Side-chain swaps in an antibody Fv against a Mesorhizobium XRE family regulator

The target was an XRE family transcriptional regulator from an unclassified Mesorhizobium.

Target sequence, possibly a single domain: MIDEFDLSQQRRAMFALQHERRRIAMPISDMELKSGVAMNSFYAWHGGLREPTLGCLVAVAQTLGFDIIMRRRKA

Starting Fv, with heavy (H:) and light (L:) chains each numbered sequentially: VH: QVQLVQSGAEVKKPGSSVKVSCKASGGTFRNYIISWVRQAPGQGLEWMGSISPIYGRSNYAQKFQGRVTITADESTSTAYMELSSLRSEDTAVYYCARESYFGFDHWGQGTLVTVSS VL: DIQMTQSPSSVSASVGDRVTITCRASQGIFDFLNWYQQKPGKAPKLLIYAASYLQSGVPSRFSGSGSGTDFTLTISSLQPEDFATYYCQQSLSGWTFGQGTKVEIK

This is the structural model for those sequences.
């Protein structure tokens, strides 16, 4: 199982979140309710039409069982 | 590496049912999403449905709702697709495929199901 | 359901030709669009995902573009191994394939 995704690759990370929603069989209505983010906003993040605020991204990620962390880069 | 190996070809009579198996190896089966796709002779690809083994939850294409049942057995790393009330137009090659983040990246070899009287 | 319409249904081409295949969705699907290659008697092979990203191991002569409803797969210089049928697939809501485009030797 892939447990970490690189947010600098925004499109790929958003695909990973959408895949996780399907994998855990979360209905769209449940995701919207728990995260407070409309699915069309999420899809717009994927296509690059909008960038998420940090709070919205964290809300979606945590709803799907992910945390957002900052890790020190290797030298 | 991920491999999907399907059960062998079957010949069925109209009105009966068929159950095709798809055994996975090379990864953690419970984390897969397994989809079933069929292809009638000379025709295109048609998605039938999928299962997420970790939650035991299946989704079906509208066309197959009520006739298809997709299940998974974690202990054997095997997904199953059962199609009931078979008709001649159900003659097709049936594929299982792993749904990745980005599409169907691994496919079984296909199982020919022939429905004839 | 989201319907996917491919054109052309077939194309006759020679080695070295540039081949362009289009795919239209019945509603907007952002960039939730994949392309597959299928040779006779074989399972399909994923070529392009998210409209424009090449799957690992796919030659750079393949490229994808588009978003929303209109998408294009391009083979910049056709090779002998590229004679096959190509399918688009939407991944926004369920999974729907186009009817396929057969690329044949002229």
């Amino acid at each position: 199982m892939i447990d970490e995704f690189d947010l600098s690759q925004q499109r790929r990370a958003m695909f990973a979140l959408q895949h996780e929603r399907r994998r855990i069989a979360m209905p769209i209505s449940d995701m919207e309710l728990k995260s407070g983010v409309a699915m069309n906003s999420f899809y717009a993040w994927h296509g690059g039409l909008r960038e998420p605020t940090l709070g919205c991204l964290v809300a979606v990620a945590q709803t799907l069982g992910f945390d957002i962390i900052m890790r020190r880069r290797k030298a | 590496q991920v491999q999907l190996v399907q059960s062998g070809a079957e010949v069925k009579k109209p009105g009966s049912s068929v159950k095709v198996s798809c055994k996975a190896s090379g990864g953690t089966f419970r984390n897969y999403i397994i989809s079933w796709v069929r292809q009638a002779p000379g025709q295109g690809l048609e998605w039938m449905g999928s299962i997420s083994p970790i939650y035991g939850r299946s989704n079906y294409a509208q066309k197959f709702q009520g006739r298809v049942t997709i299940t998974a057995d974690e202990s054997t790393s095997t997904a199953y697709m059962e199609l009931s009330s078979l008709r001649s137009e159900d003659t097709a090659v049936y594929y299982c495929a792993r749904e990745s983040y980005f599409g169907f990246d691994h496919w079984g070899q296909g199982t020919l199901v022939t429905v004839s009287s | 359901d989201i319907q996917m319409t491919q054109s052309p249904s077939s194309v006759s081409a020679s080695v070295g030709d540039r081949v362009t295949i289009t795919c239209r969705a019945s509603q907007g699907i952002f960039d939730f669009l994949n392309w597959y290659q299928q040779k006779p008697g074989k399972a399909p092979k994923l070529l392009i995902y998210a409209a424009s990203y090449l799957q690992s191991g796919v030659p750079s002569r393949f490229s994808g573009s588009g978003s929303g409803t209109d998408f294009t797969l391009t083979i910049s210089s056709l090779q002998p191994e590229d004679f096959a049928t190509y399918y688009c697939q939407q991944s926004l809501s369920g999974w729907t394939f186009g009817q396929g485009t057969k690329v044949e030797i002229k």

All structures and outcomes reported here come from computed predictions, and no affinity was measured.

1. The starting Fv, the first baseline, was changed by H:S52E and L:F32K. H:Ser52 in CDR-H2 had hydrogen-bonded to the backbone of target Arg23, and L:Phe32 in CDR-L1 had rested against target Phe15, Gln18, Tyr43 and His46. Predicted binding was impaired. The candidate could not be placed reliably on the target. Either a longer side chain at the backbone contact or a charge in the largely aromatic patch may have been responsible.

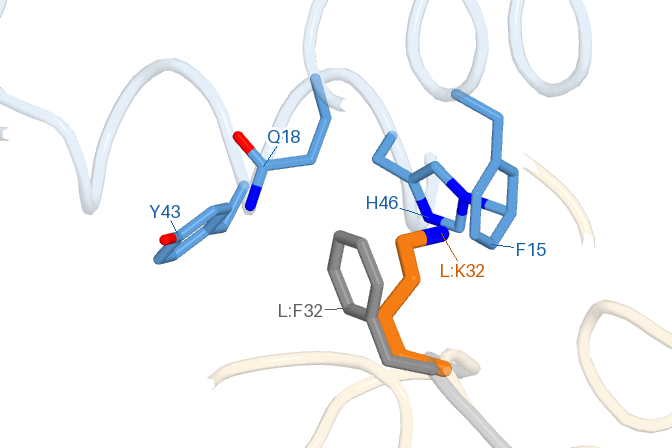
L:F32K overlaid on the earlier pose near target Phe15, Gln18, Tyr43 and His46, with the old side chain gray, the new one orange and target residues blue. The close-ups each come from a single predicted structure, whose polar contacts are dashed; a bond that most other predictions lack is treated as absent in the text.

2. H:S100Y and H:Y101R altered neighboring CDR-H3 positions. The backbone of H:Ser100 had hydrogen-bonded to target His19, while H:Tyr101 had contacted target Ile2, Phe5 and His19. This candidate's predicted hold on the target was weaker, and its binding geometry was uncertain. Added bulk at H:100 or a positive charge among hydrophobic neighbors could each explain the loss.

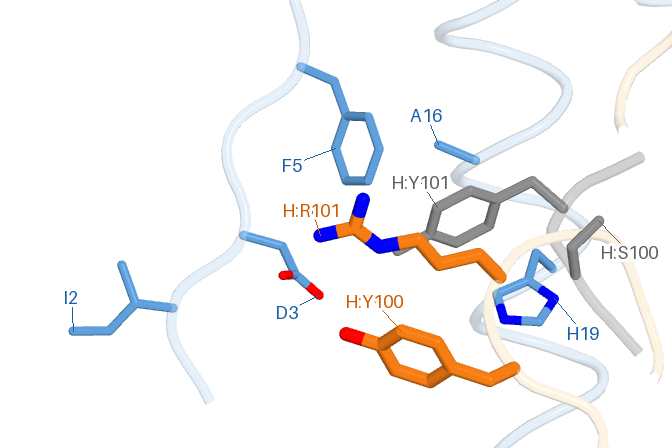
H:S100Y and H:Y101R with target Ile2, Asp3, Phe5, Ala16 and His19.

3. L:F32M alone replaced the ring lying against target Phe15, Gln18, Tyr43 and His46. Computed affinity came out behind the baseline, with no dependable pose. Methionine is hydrophobic but flexible, so this result and the earlier lysine candidate suggested that the site needed a flat aromatic ring.

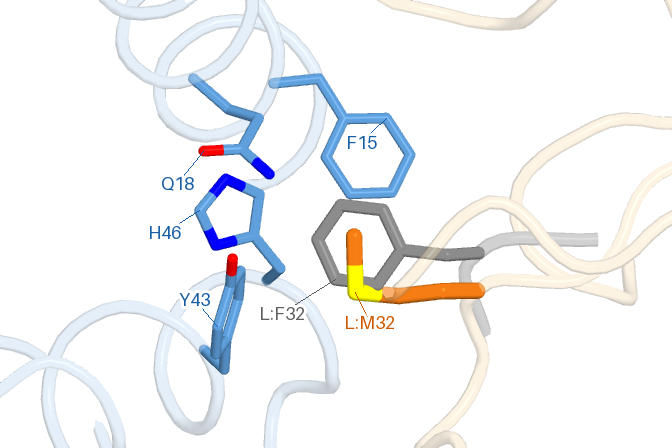
L:F32M with target Phe15, Gln18, Tyr43 and His46.

4. H:R30F was paired with H:Y101H. H:Arg30 in CDR-H1 had made no consistent target contact, whereas H:Tyr101 had touched target Ile2, Phe5 and His19. Once both swaps were introduced, the modelled interaction weakened, and the position of the Fv was again unresolved. A smaller, more polar ring may have suited the hydrophobic site poorly, although an effect of H:Phe30 could not be excluded.

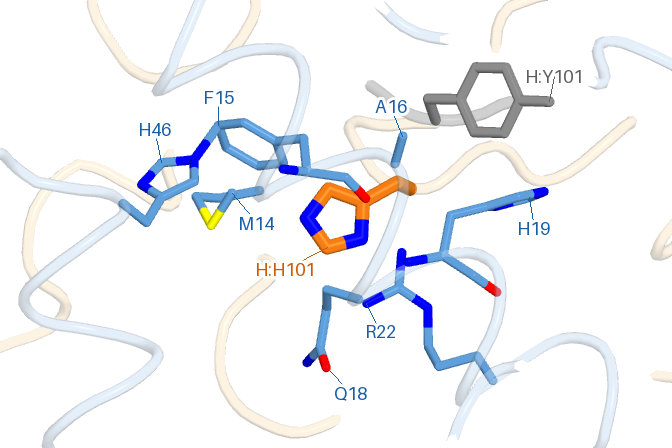
H:Y101H overlaid on the earlier pose, with target residues including Phe15, Ala16, His19 and Arg22.

5. The binder was changed by H:N31D and H:S100G. H:Asn31 in CDR-H1 had touched target Met1 and hydrogen-bonded to target Arg23, and H:Ser100 had bonded to target His19 through its backbone. Predicted binding was enhanced, and the candidate became the baseline. H:Asp31 stayed against Met1 and formed a salt bridge with Arg23. H:Gly100 kept the backbone bond, which requires no side chain, and H:Tyr101 gained a hydrogen bond to the backbone of target Ile2. Charge pairing and greater loop freedom were both plausible contributors, but were not tested separately.

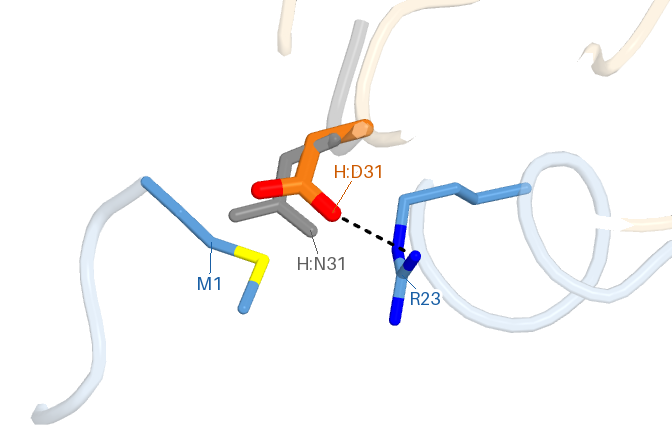
H:N31D with target Met1 and Arg23.

6. L:Y53K replaced a CDR-L2 tyrosine that lay against target Arg11. The modelled hold on the target was weaker than the baseline's. L:Lys53 brought a positive charge close to Arg11, and repulsion probably unsettled the surrounding interface. Three hydrogen bonds disappeared: L:Tyr49 to target Arg12, the L:Ala50 backbone to Arg11, and H:Tyr101 to the target Ile2 backbone.

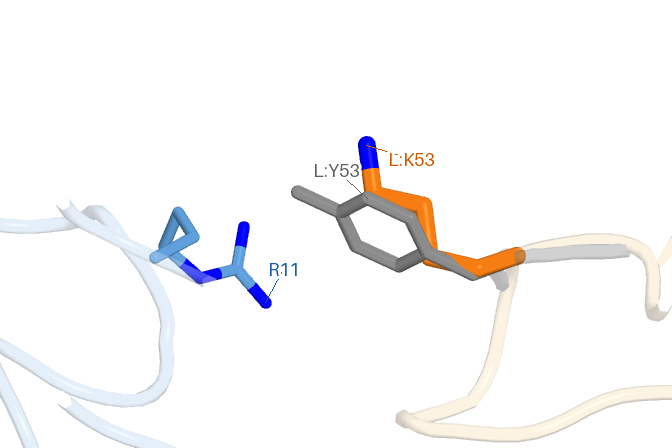
L:Y53K with target Arg11, the old binder overlaid on the new pose.

7. H:S52L exchanged the serine bonded to the backbone of target Arg23. Predicted affinity came out far behind the baseline, and no trustworthy pose emerged. Leucine has no hydroxyl and takes more room. Together with the earlier glutamate candidate, this pointed to a tight site suited to a small hydrogen-bonding residue.

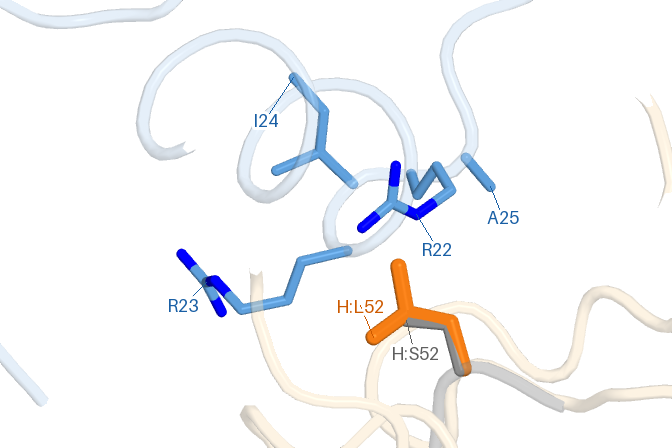
H:S52L overlaid on the earlier pose, with target Arg22, Arg23, Ile24 and Ala25.

8. H:S52L, H:Y55R and L:Y53K were combined. The original residues had contacted the target at the Arg23 backbone, Ile24 and Arg11, respectively. With these swaps, the computed interaction weakened greatly, and the candidate had no reliable placement. H:S52L alone had already produced a large loss and L:Y53K had also been unfavorable, so the effect of H:Arg55 could not be judged.

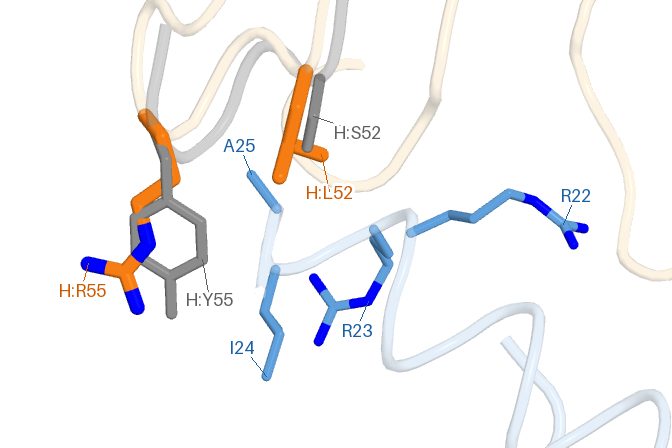
H:S52L and H:Y55R overlaid on the earlier pose, with target Arg22, Arg23, Ile24 and Ala25.

9. The baseline was changed by H:Y55D, at a CDR-H2 tyrosine that had covered target Ile24. An impairment of predicted binding followed. H:Asp55 only grazed target Ala25, and the salt bridge between H:Asp31 and target Arg23 was lost. A short, charged side chain presumably could not replace the ring's hydrophobic contact, even with arginines nearby.

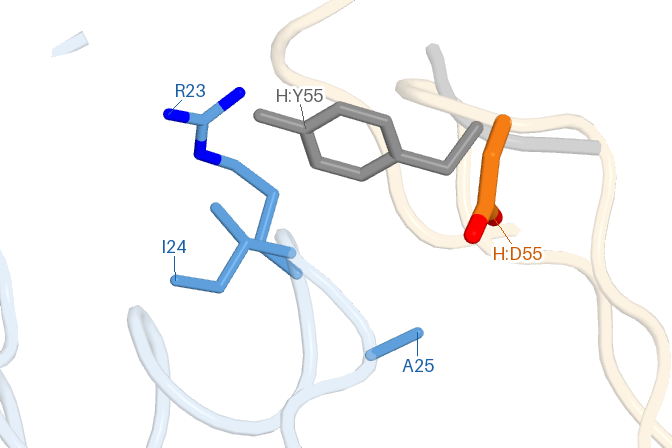
H:Y55D with target Arg23, Ile24 and Ala25.

10. L:Y53L substituted leucine for the tyrosine beside target Arg11. The expected hold on the target was essentially unchanged, and the baseline was retained. L:Leu53 made only marginal contact with target Arg11 and Arg12, while L:Phe30 gained contact with target Leu49. The tyrosine's packing apparently contributed little, or the new contact offset its loss.

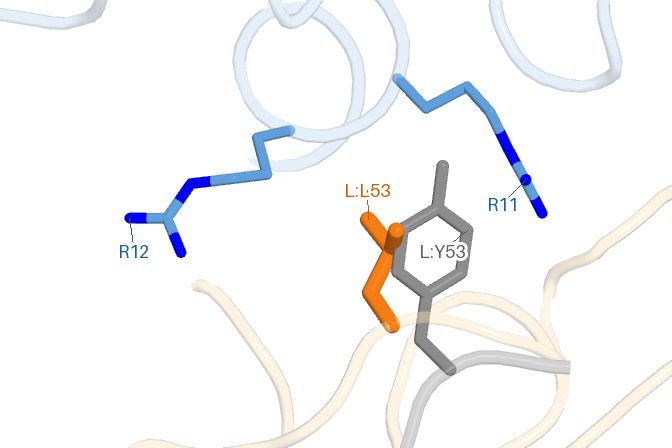
L:Y53L with target Arg11 and Arg12.

11. L:Y53D replaced the same tyrosine, next to target Arg11, with aspartate. Predicted affinity came out ahead, making this candidate the baseline. L:Asp53 formed a salt bridge with Arg11. Charge appeared to govern this position: relative to tyrosine, a positive residue had been unfavorable, a neutral one equivalent and a negative one favorable.

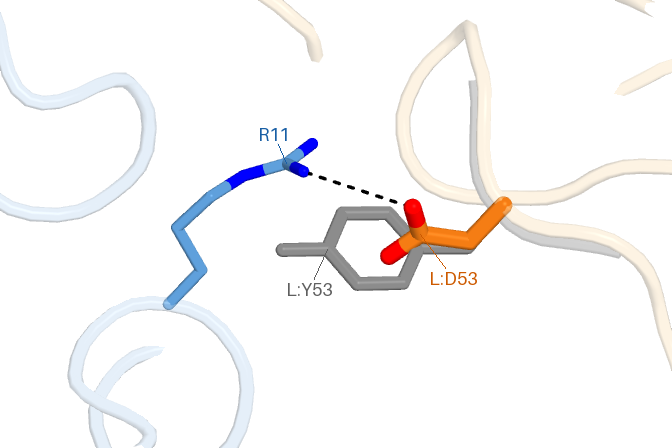
L:Y53D with target Arg11.

12. H:Y101I, H:F102Y and L:D31G were made together. H:Tyr101 had contacted target Ile2, Phe5, Ala16 and His19 and bonded to the Ile2 backbone. H:Phe102 had lain against target Arg12 and Phe15, and L:Asp31 in CDR-L1 had touched Phe15 and formed a salt bridge with target Arg11. The modelled interaction strengthened, and all three swaps entered the baseline. H:Ile101 gave up Ile2 but reached Phe15 as well as Phe5, Ala16 and His19, and H:Tyr102 kept its predecessor's partners. L:Gly31 merely brushed target Phe15, His46 and Gly47, and the bond from L:Tyr49 to Arg12 disappeared. A better hydrophobic fit may have outweighed the lost polar contacts, but no single swap could be credited.

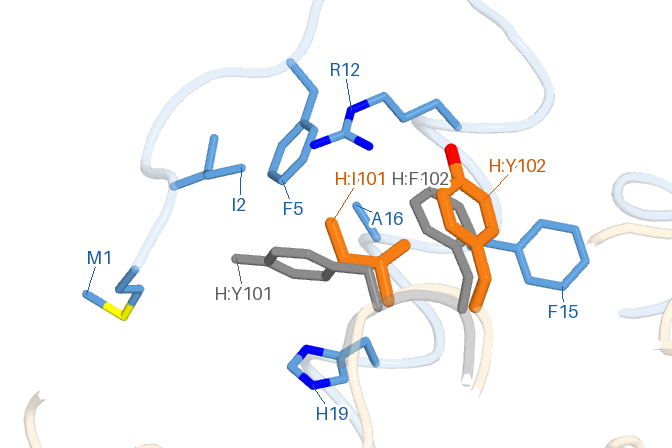
H:Y101I and H:F102Y with target residues including Phe5, Arg12, Phe15, Ala16 and His19.

13. The binder was changed by H:I33E, at a CDR-H1 isoleucine nestled against target Arg22 and Arg23. Computed binding was impaired. H:Glu33 scarcely reached either arginine, and two salt bridges were lost, from H:Asp31 to Arg23 and from H:Glu99 to Arg22. Isoleucine probably supported the arginines' aliphatic stems, whereas another carboxylate may have crowded the acidic residues already paired with them.

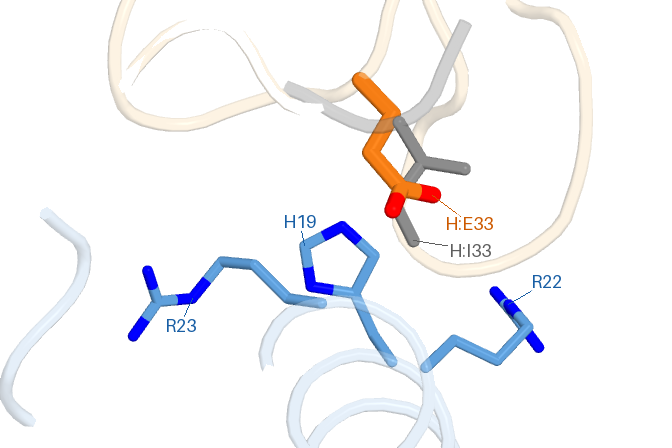
H:I33E with target His19, Arg22 and Arg23.

14. L:G31N added a side chain where glycine had only skimmed target Phe15, His46 and Gly47. The predicted hold on the target was stronger, and the candidate became the baseline. L:Asn31 settled against Phe15 and hydrogen-bonded to the His46 backbone, although H:Ile101 lost contact with target His19. The amide likely supplied both reach and a hydrogen-bonding group that glycine lacked.

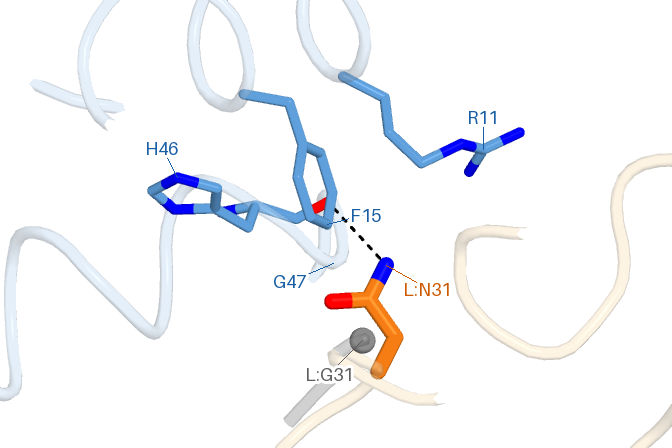
L:G31N with target Arg11, Phe15, His46 and Gly47.

15. L:N31S was combined with L:S93Q. L:Asn31 had contacted target Phe15 and the His46 backbone, while L:Ser93 in CDR-L3 had no persistent partner. Predicted affinity came out behind the baseline. L:Ser31 lightly touched target Arg11, Phe15 and Gly47, and L:Gln93 also found no stable partner. The L:Ala50 backbone regained its bond to Arg11. Serine was probably too short to preserve the His46 bond, although the two swaps were not separated.

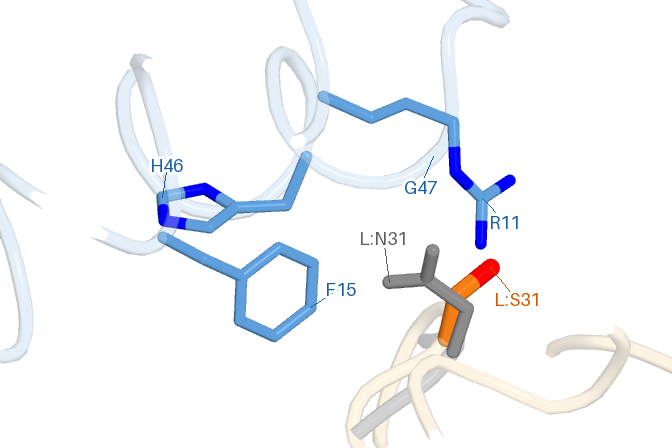
L:N31S with target Arg11, Phe15, His46 and Gly47.

Candidate 14 was the best overall, with a confidently modelled interface and far better predicted binding than the starting Fv. It carried H:N31D, H:S100G, H:Y101I, H:F102Y, L:D31N and L:Y53D.

Final sequence: VH: QVQLVQSGAEVKKPGSSVKVSCKASGGTFRDYIISWVRQAPGQGLEWMGSISPIYGRSNYAQKFQGRVTITADESTSTAYMELSSLRSEDTAVYYCAREGIYGFDHWGQGTLVTVSS VL: DIQMTQSPSSVSASVGDRVTITCRASQGIFNFLNWYQQKPGKAPKLLIYAASDLQSGVPSRFSGSGSGTDFTLTISSLQPEDFATYYCQQSLSGWTFGQGTKVEIK

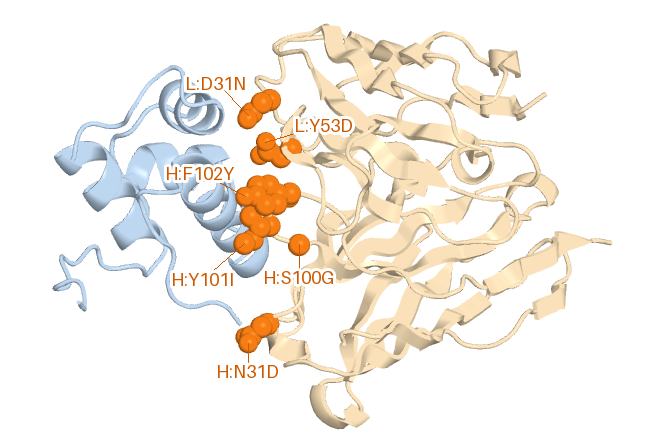
The final complex, with the target pale blue, the binder pale orange and side chains that differ from the start shown as orange spheres.

The predictions favored hydrophobic cover around target Phe15, supplied by H:Ile101, H:Tyr102 and an aromatic L:Phe32. That ring also met target Tyr43 and His46, with L:Phe30 and L:Leu92 adding contact at Tyr43. At the helical stretch from target Arg22 to Ile24, they favored nonpolar packing from H:Ile33 and a ring at H:55. Target backbone groups were best served by compact polar residues, H:Ser52 at Arg23 and L:Asn31 at His46.

Negative charge was favored selectively, most clearly at L:53, opposite target Arg11. Aspartate at H:31 and glycine at H:100 were supported only as a pair, and the salt bridges from H:Asp31 and H:Glu99 were absent from the final model. The predictions argued against positive charge at L:53, bulk at H:52, loss of the L:32 ring, and acidic replacements for the packing residues H:Ile33 and H:Tyr55, despite the target arginines close by.